Designing an antibody Fv against ABC-three component system middle component 6

The target is ABC-three component system middle component 6 from Micrococcales: MTIGSEILEELREPTSVSALWERYNARQRSAAKSRRITFDWFSLALAALYAMRLVDTSDSGYIRRAHVS

The starting Fv, numbered sequentially along each chain, is: VH: EVQLQQSGAELVRPGASVKLSCTASGFTLTEYFIHWVKQRPEQGLEWIGRIFTEDGSTRYAPKFQDKATITADTSSNTAYLQLSSLTSEDTAVYYCTRDSPSSGNAMAYWGQGTTLTVSS VL: DIQMTQTTSSLSASLGDRVTISCRASQDIRGELNWYQQKPDGTVKLLIYYTSRLQSGVPSRFSGSGSGTDYSLTISNLEQEDIATYFCQQGYSRVYTFGGGTKLEIK

Computed backbone of the complex, before any changes:
């Protein structure tokens, strides 16, 4: 399971970056991972999703899946 | 300054319908979640549903699925709540709210409320 | 639906006191818990979002904590303007729900 795919699973509706990070981080704590991804790696993965056109951003500050309305 | 101005108090008969309005100022109603919340006298708050104004998609609490219709008109910067088949259980104050991306999508802005009284 | 329970419906405290208001969810809400203040005139404001994040413009004497199913709002150094009803609300599920509210009075 990739960081990007985990981010997309938490992106069920238009979501702010801070809310999405909190959901991702809560996911890591629940999974009891011995090694947790930092905000820097989360941000890089999110930027990669944007570059791959899997997510969009809005002028109002939401992130959403590129193929959903 | 972000404000939500709600329409005035309504007194209606059972069985009728009513359409409450919520007009935005200080922002354009183009890409936000607008929620509606019900509060009966001496009772807590109930979430009715919400609309995302960019695509018009809605979601309702099951209790309100057949009672409420939420719409938005971006040209007039106004969101609406229509309630049908009114009964005394619909007597309440109704709030419209807007979320904020900078506040984790929480309902950061609230209108002043509209009092609806359903009476024979 | 996720039920939110505030077992204390009203609370009385003195100016300068520290007060804690509890909120329990019927299932894990993974920290997606908000707090709202409703003044006697009906005005509602967001205080805390995502368990512990302070909303802009809210005094630092307000704080939130919790995880899983158990959450709390703490008000330190109570002031007269804190007379209000406080509601918790979960944003985790597709259907938002509120706690029953806790009315705070100052003696």
């Amino acid at each position: 399971m990739t960081i990007g795919s985990e981010i997309l699973e938490e992106l069920r509706e238009p979501t702010s970056v801070s809310a999405l990070w909190e959901r991702y981080n809560a996911r890591q704590r629940s999974a009891a991972k011995s090694r947790r991804i930092t905000f820097d790696w989360f941000s890089l993965a999110l930027a990669a999703l944007y570059a791959m056109r899997l997510v969009d951003t809005s002028d109002s500050g939401y992130i959403r899946r590129a193929h959903v309305s | 300054e972000v404000q939500l101005q709600q329409s005035g108090a309504e007194l209606v008969r059972p069985g009728a319908s009513v359409k409450l309005s919520c007009t935005a100022s200080g922002f354009t109603l183009t890409e936000y979640f607008i929620h509606w919340v019900k509060q009966r006298p001496e009772q807590g708050l109930e979430w009715i549903g919400r609309i995302f104004t960019e695509d018009g998609s809605t979601r309702y609490a099951p209790k309100f699925q057949d009672k409420a219709t939420i719409t938005a008109d971006t040209s007039s910067n106004t969101a609406y709540l229509q309630l049908s088949s009114l009964t005394s259980e619909d007597t309440a104050v109704y709030y419209c709210t807007r979320d904020s991306p900078s506040s984790g999508n929480a309902m950061a802005y609230w209108g002043q409320g509209t009092t609806l009284t359903v009476s024979s | 639906d996720i039920q939110m329970t505030q077992t204390t419906s009203s609370l009385s405290a003195s100016l300068g006191d520290r007060v804690t208001i509890s909120c329990r969810a019927s299932q894990d809400i993974r920290g997606e818990l908000n707090w709202y203040q409703q003044k006697p005139d009906g005005t509602v404001k967001l205080l805390i979002y995502y368990t512990s994040r302070l909303q802009s413009g809210v005094p630092s004497r307000f704080s939130g904590s919790g995880s899983g199913t158990d959450y709390s709002l703490t008000i330190s150094n109570l002031e007269q303007e804190d007379i209000a009803t406080y509601f918790c609300q979960q944003g985790y599920s597709r259907v938002y729900t509120f706690g029953g509210g806790t009315k705070l009075e100052i003696k």

All structures and changes in binding described here are computed predictions, not measurements.

Trial 1. VL E32 packs against target R23 and forms a salt bridge with it. How does VL E32D compare with the incumbent, the best design so far?

Prediction: The change is tolerated, with no clear gain, and is not kept. D32 only grazes R23. The shorter side chain keeps its negative charge, which may be enough near this arginine.

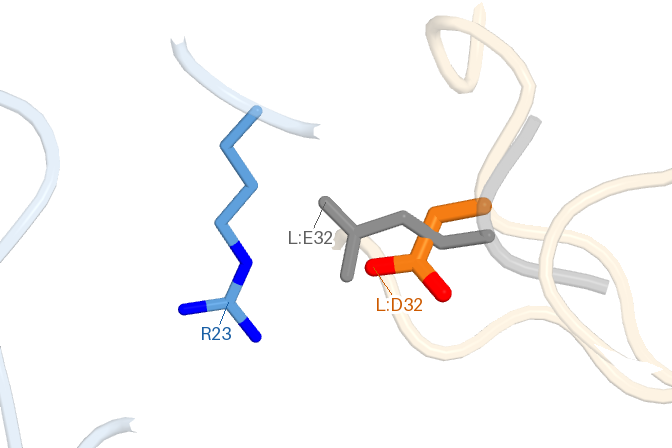
VL E32D beside target R23, with the old side chain in gray, the new one in orange and the target in blue. Dashes in these pictures mark polar contacts in a single prediction; the description keeps to bonds found in a majority of the models.

Trial 2. VH S57 has no stable contact with the target. What does VH S57R do?

Prediction: It is predicted to bind worse and is dropped. The complex cannot be modelled with confidence, so no contacts explain the loss. One possibility is repulsion between the added arginine and nearby target R12.

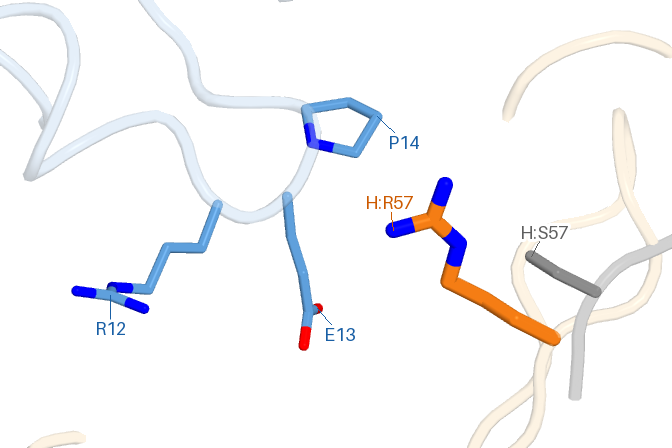
VH S57R with target R12, E13 and P14.

Trial 3. VH E31 hydrogen-bonds through its backbone to target S60, and VL E32 pairs with target R23. What follows from VH E31Y with VL E32D?

Prediction: The pair is strongly disfavored by the calculation, yields no reliable pose and is discarded. Since E32D alone is tolerated, suspicion falls on the bulky, uncharged tyrosine or on the combination.

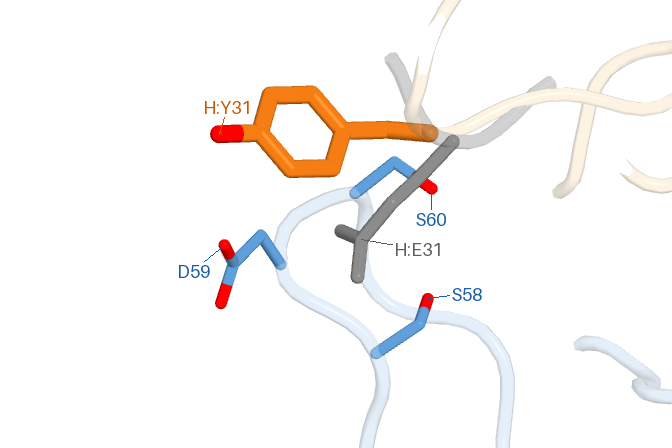
VH E31Y with target S58, D59 and S60.

Trial 4. VL Y92 makes no lasting contact with the target. How does VL Y92E fare?

Prediction: The change is predicted to be advantageous and enters the incumbent. E92 makes no lasting contact either, so direct interactions do not account for the gain. Extra negative charge may suit the target's arginines at longer range.

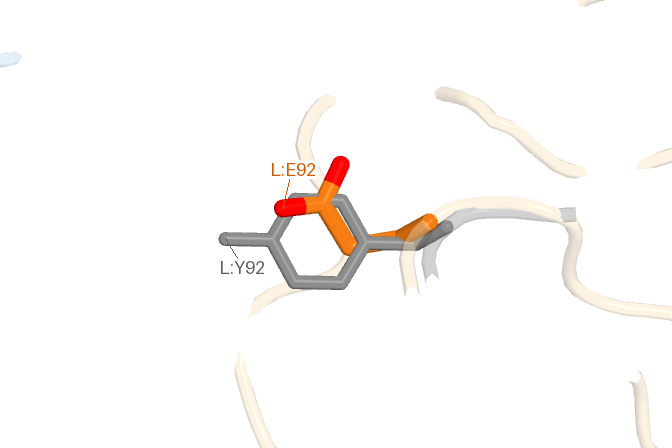
VL Y92E, with no target residue close enough to be drawn.

Trial 5. VH S57 still has no stable target contact. What does VH S57R do now that VL E92 is present?

Prediction: The calculation strongly disfavors it, and serine stays. Again there is no trustworthy pose. A loss on both backgrounds suggests that a long, positive side chain is ill suited here.

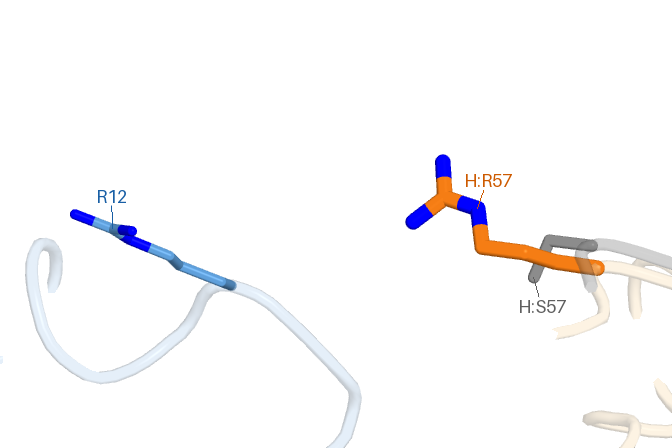
VH S57R near target R12.

Trial 6. VH R59 forms a salt bridge with target E13. What is the effect of VH R59I?

Prediction: Modelled binding is about the same, and the incumbent stands. I59 merely brushes E13. The bridge seems dispensable, perhaps because VH R50 also pairs with that glutamate.

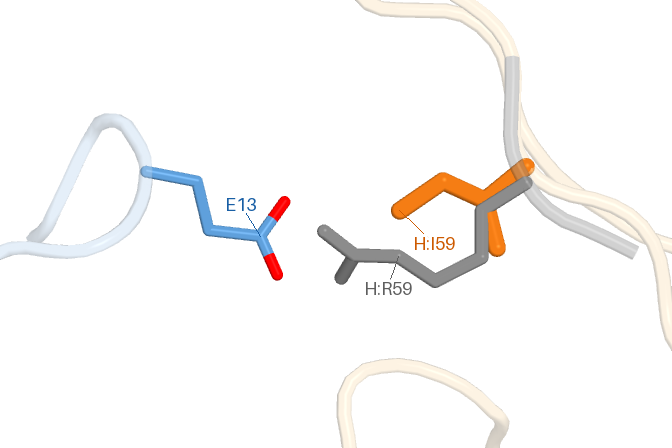
VH R59I beside target E13.

Trial 7. VL Y50 packs against target E22 and hydrogen-bonds to its backbone. How does VL Y50L compare?

Prediction: Leucine is predicted to be tolerated, without displacing the incumbent. It loses the hydrogen bond but rests against target A19 and E22. Covering this helical surface may matter more than the hydroxyl does.

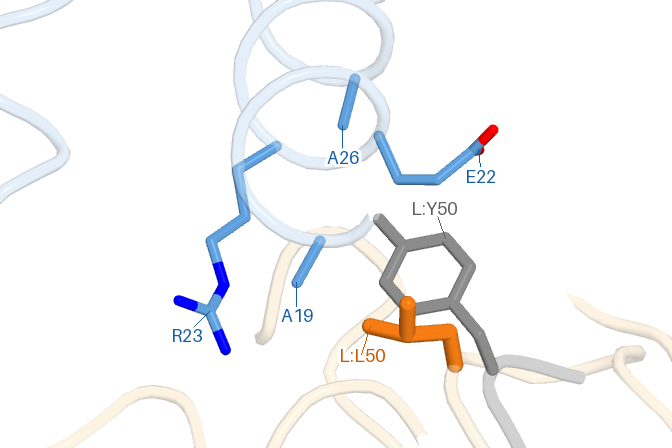
VL Y50L with target A19, E22, R23 and A26.

Trial 8. Neither VH S57 nor VL Y96 touches the target consistently. What comes of VH S57R with VL Y96W?

Prediction: This design is predicted to bind far worse, has no dependable pose and is set aside. S57R alone already causes a large predicted loss, so the tryptophan cannot be judged.

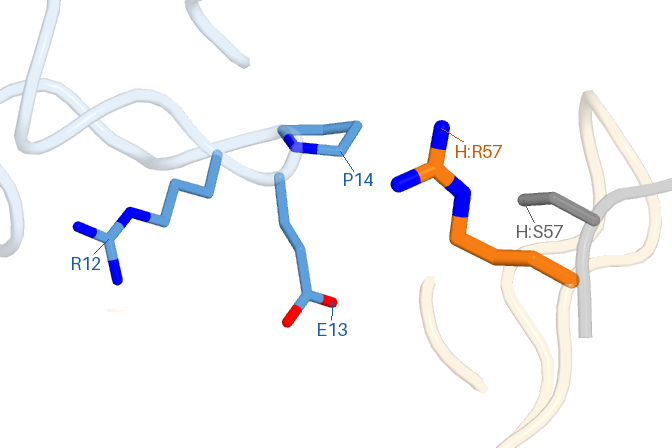
VH S57R with target R12, E13 and P14.

Trial 9. VL Y50 lies against target E22 and bonds to its backbone. What does VL Y50T do?

Prediction: The change is predicted to be damaging, and tyrosine remains. T50 still touches E22 but has neither tyrosine's hydrogen bond nor leucine's contact with target A19. Threonine is probably too small to cover the helix.

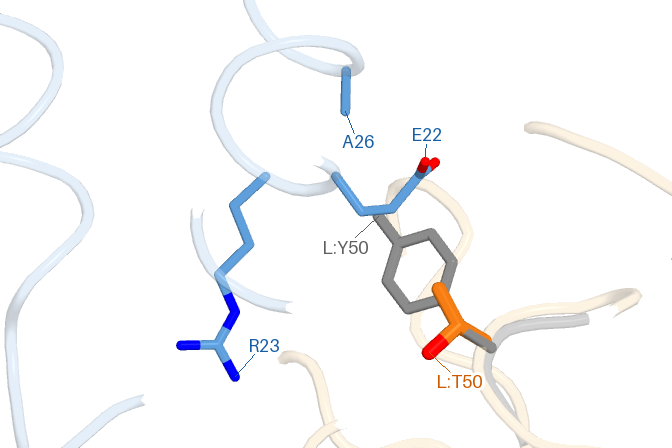
VL Y50T with target E22, R23 and A26.

Trial 10. VH F33 packs against target E13, P14 and Y62, while VL E32 packs against and bridges to target R23. How does VH F33I with VL E32D fare?

Prediction: The calculation favors the pair, and both changes are carried forward. I33 gives up E13, keeps P14 and Y62, and adds a backbone hydrogen bond to Y62. D32 forms a salt bridge with R23. Elsewhere, VH N105 bonds to the backbone of target P14 and the VL E92 backbone to target R12, although VH E31 loses a bridge to target R64 and VL R30 nears the like-charged R23. A smaller residue at VH 33 may let the loop settle closer, but F33I is never tested alone, so the credit is shared.

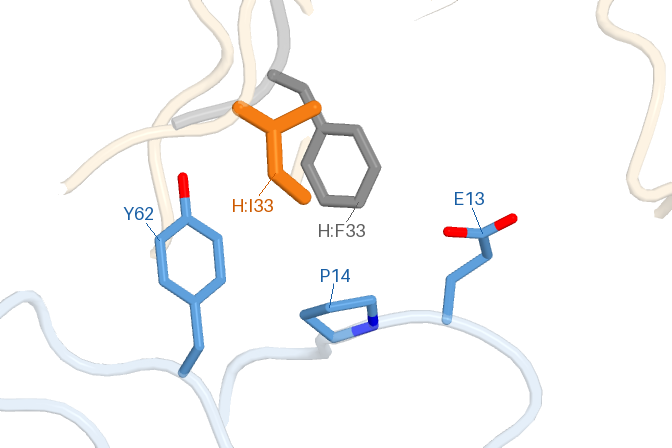
VH F33I with target E13, P14 and Y62.

Trial 11. VH P101 packs against target G61 and Y62, and its backbone bonds to target S16. VH N105 hydrogen-bonds to the backbone of target P14 and S16. What happens with VH P101N and VH N105D?

Prediction: The pair is predicted to bind worse and is not adopted. N101 only skims target S16, S18, S60 and Y62, and D105 hardly reaches target A19. The VH I33 bond to Y62 and a VL E92 bridge to target R23 also go. Either change could be responsible: proline stiffens a loop, and aspartate lacks asparagine's side-chain hydrogen-bond donor.

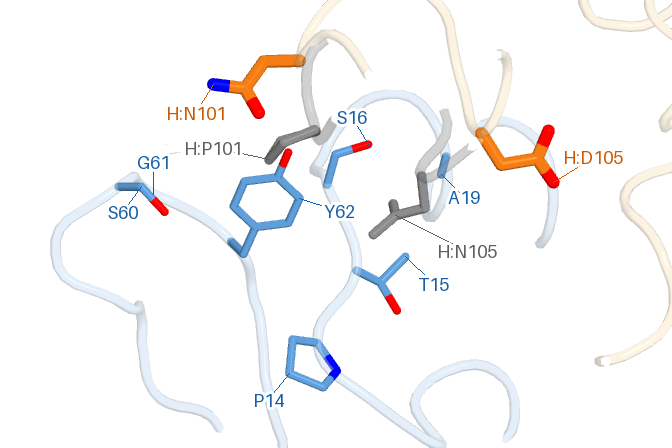
VH P101N and N105D with target P14, T15, S16, A19, S60, G61 and Y62.

Trial 12. VH S103, in CDR-H3, has no persistent target contact. What is the effect of VH S103I?

Prediction: The change is predicted to be highly advantageous and joins the incumbent. The I103 backbone bonds to target S16, while VH P101 and N105 lose their bonds to that residue and VH D99 stops packing against target Y62. VH E31 and E54 gain packing with target D59 and S58, respectively. Since the new bond uses the backbone, the branched side chain probably helps by shaping the loop.

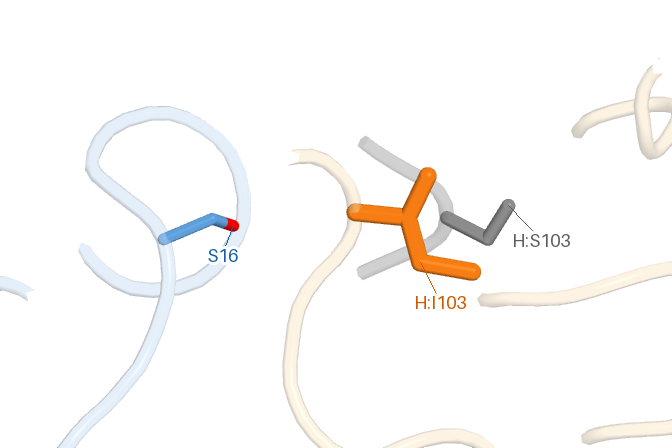
VH S103I beside target S16.

Trial 13. VH D99 hydrogen-bonds to target Y62. How does VH D99M compare?

Prediction: Methionine is predicted to be very damaging and is rejected. The pose shifts, and M99 lies against target E13 instead. VH E31 loses its hold on target D59 and S60, and VL R30 approaches the like-charged target R12 and R27. The aspartate's bond to Y62 likely helps fix the binder's position.

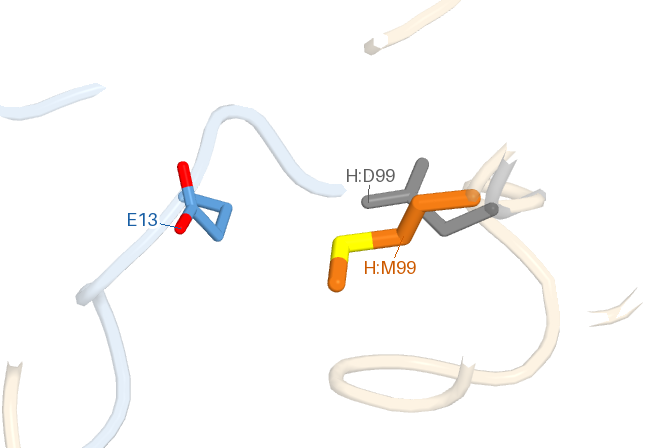
VH D99M near target E13, with the earlier binder superimposed on the new pose.

Trial 14. VH E54 packs against target S58 and the like-charged D59, bonds to the D59 backbone and bridges to target R64. VL R94 lies against target R12, also a like charge. What follows from VH E54K with VL R94Y?

Prediction: The calculation strongly disfavors the pair, and neither change is kept. K54 retains only the S58 contact, Y94 packs against target R12 and E13, and VH G104 loses its backbone bond to target S16. Reversing the charge opposite R64 is a plausible cause, though the changes are not tested separately.

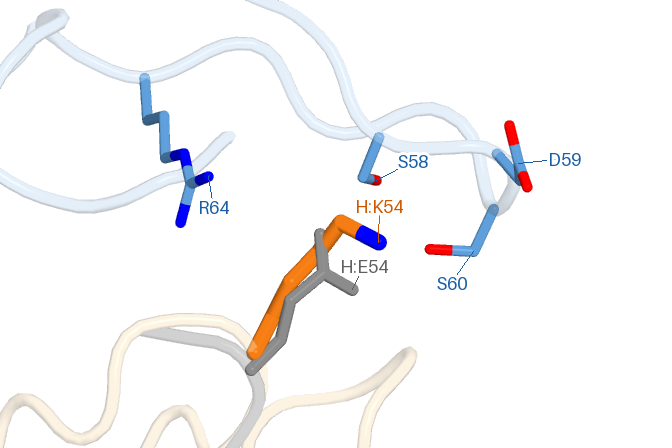
VH E54K with target S58, D59, S60 and R64.

Trial 15. VH F52 packs against target P14 and Y62, and VH S102 lightly touches target S16 and S18. What do VH F52L and VH S102N do together?

Prediction: They are predicted to bind far worse, so the incumbent stays. Both new residues keep the same partners, but VH E31 and E54 lose their packing against target D59, and E54 its hydrogen bond there. Leucine may fill the space less well than a ring, but the contacts do not reveal which change is responsible.

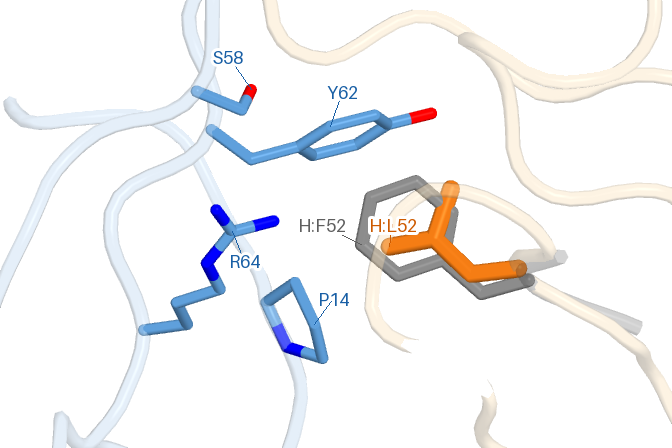
VH F52L with target P14, S58, Y62 and R64.

Trial 16. VH D99 hydrogen-bonds to target Y62, and the VH I103 backbone to target S16. How does VH D99N with VH I103Y fare?

Prediction: The combination is predicted to be severely damaging and is dropped. N99 scarcely meets Y62, and Y103 has no stable contact. VH E31 trades its backbone bond to target S60 for one to Y62. Asparagine may be a poorer acceptor than aspartate, and tyrosine may reshape the loop, but their effects cannot be separated.

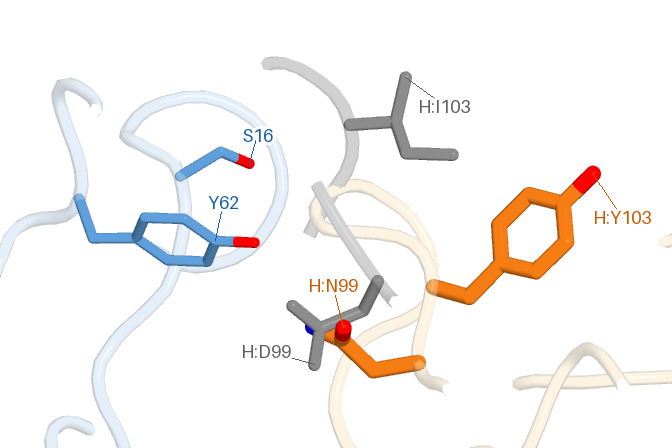
VH D99N and I103Y with target S16 and Y62.

The best design overall comes from trial 12 and carries VH F33I, VH S103I, VL E32D and VL Y92E. It is predicted to bind far better than the start, with a confidently modelled interface.

Its sequence is: VH: EVQLQQSGAELVRPGASVKLSCTASGFTLTEYIIHWVKQRPEQGLEWIGRIFTEDGSTRYAPKFQDKATITADTSSNTAYLQLSSLTSEDTAVYYCTRDSPSIGNAMAYWGQGTTLTVSS VL: DIQMTQTTSSLSASLGDRVTISCRASQDIRGDLNWYQQKPDGTVKLLIYYTSRLQSGVPSRFSGSGSGTDYSLTISNLEQEDIATYFCQQGESRVYTFGGGTKLEIK

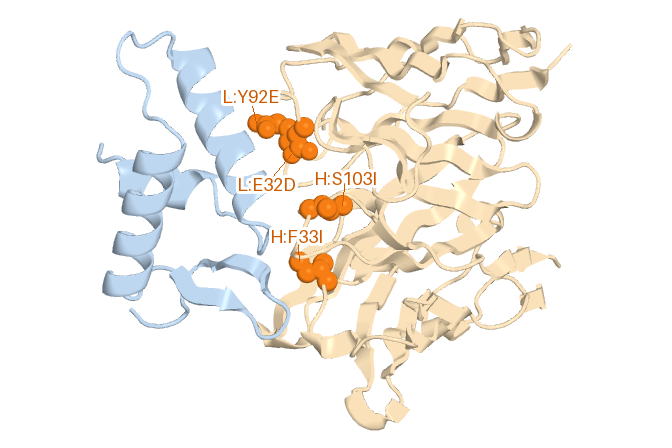
The whole final complex, with the target in pale blue, the binder in pale orange and the side chains that differ from the start as orange spheres.

The predictions favor a binder that covers target P14 and Y62 with nonpolar side chains, here VH I33 and F52, with VH Y32 and P101 also against Y62. They favor aspartate at VH 99 to hydrogen-bond to Y62, and isoleucine at VH 103, in a loop whose backbone meets target S16 while VH N105 bonds to target P14 and T15.

Around this core, the favored design pairs opposite charges: VH E54 and D55 with target R64, VL D32 and E92 with target R23, VH R50 with target E13, VL R53 with target E22, and VL R30 with target E10. VH 59 accepts isoleucine in place of arginine, and VL 50 does best with a sizeable side chain such as tyrosine or leucine.

The calculations argue against arginine at VH 57, methionine at VH 99 and threonine at VL 50. Tyrosine at VH 31 or 103, leucine at VH 52, lysine at VH 54, asparagine at VH 99 or 101 and aspartate at VH 105 also call for caution, although each is disfavored only as part of a pair.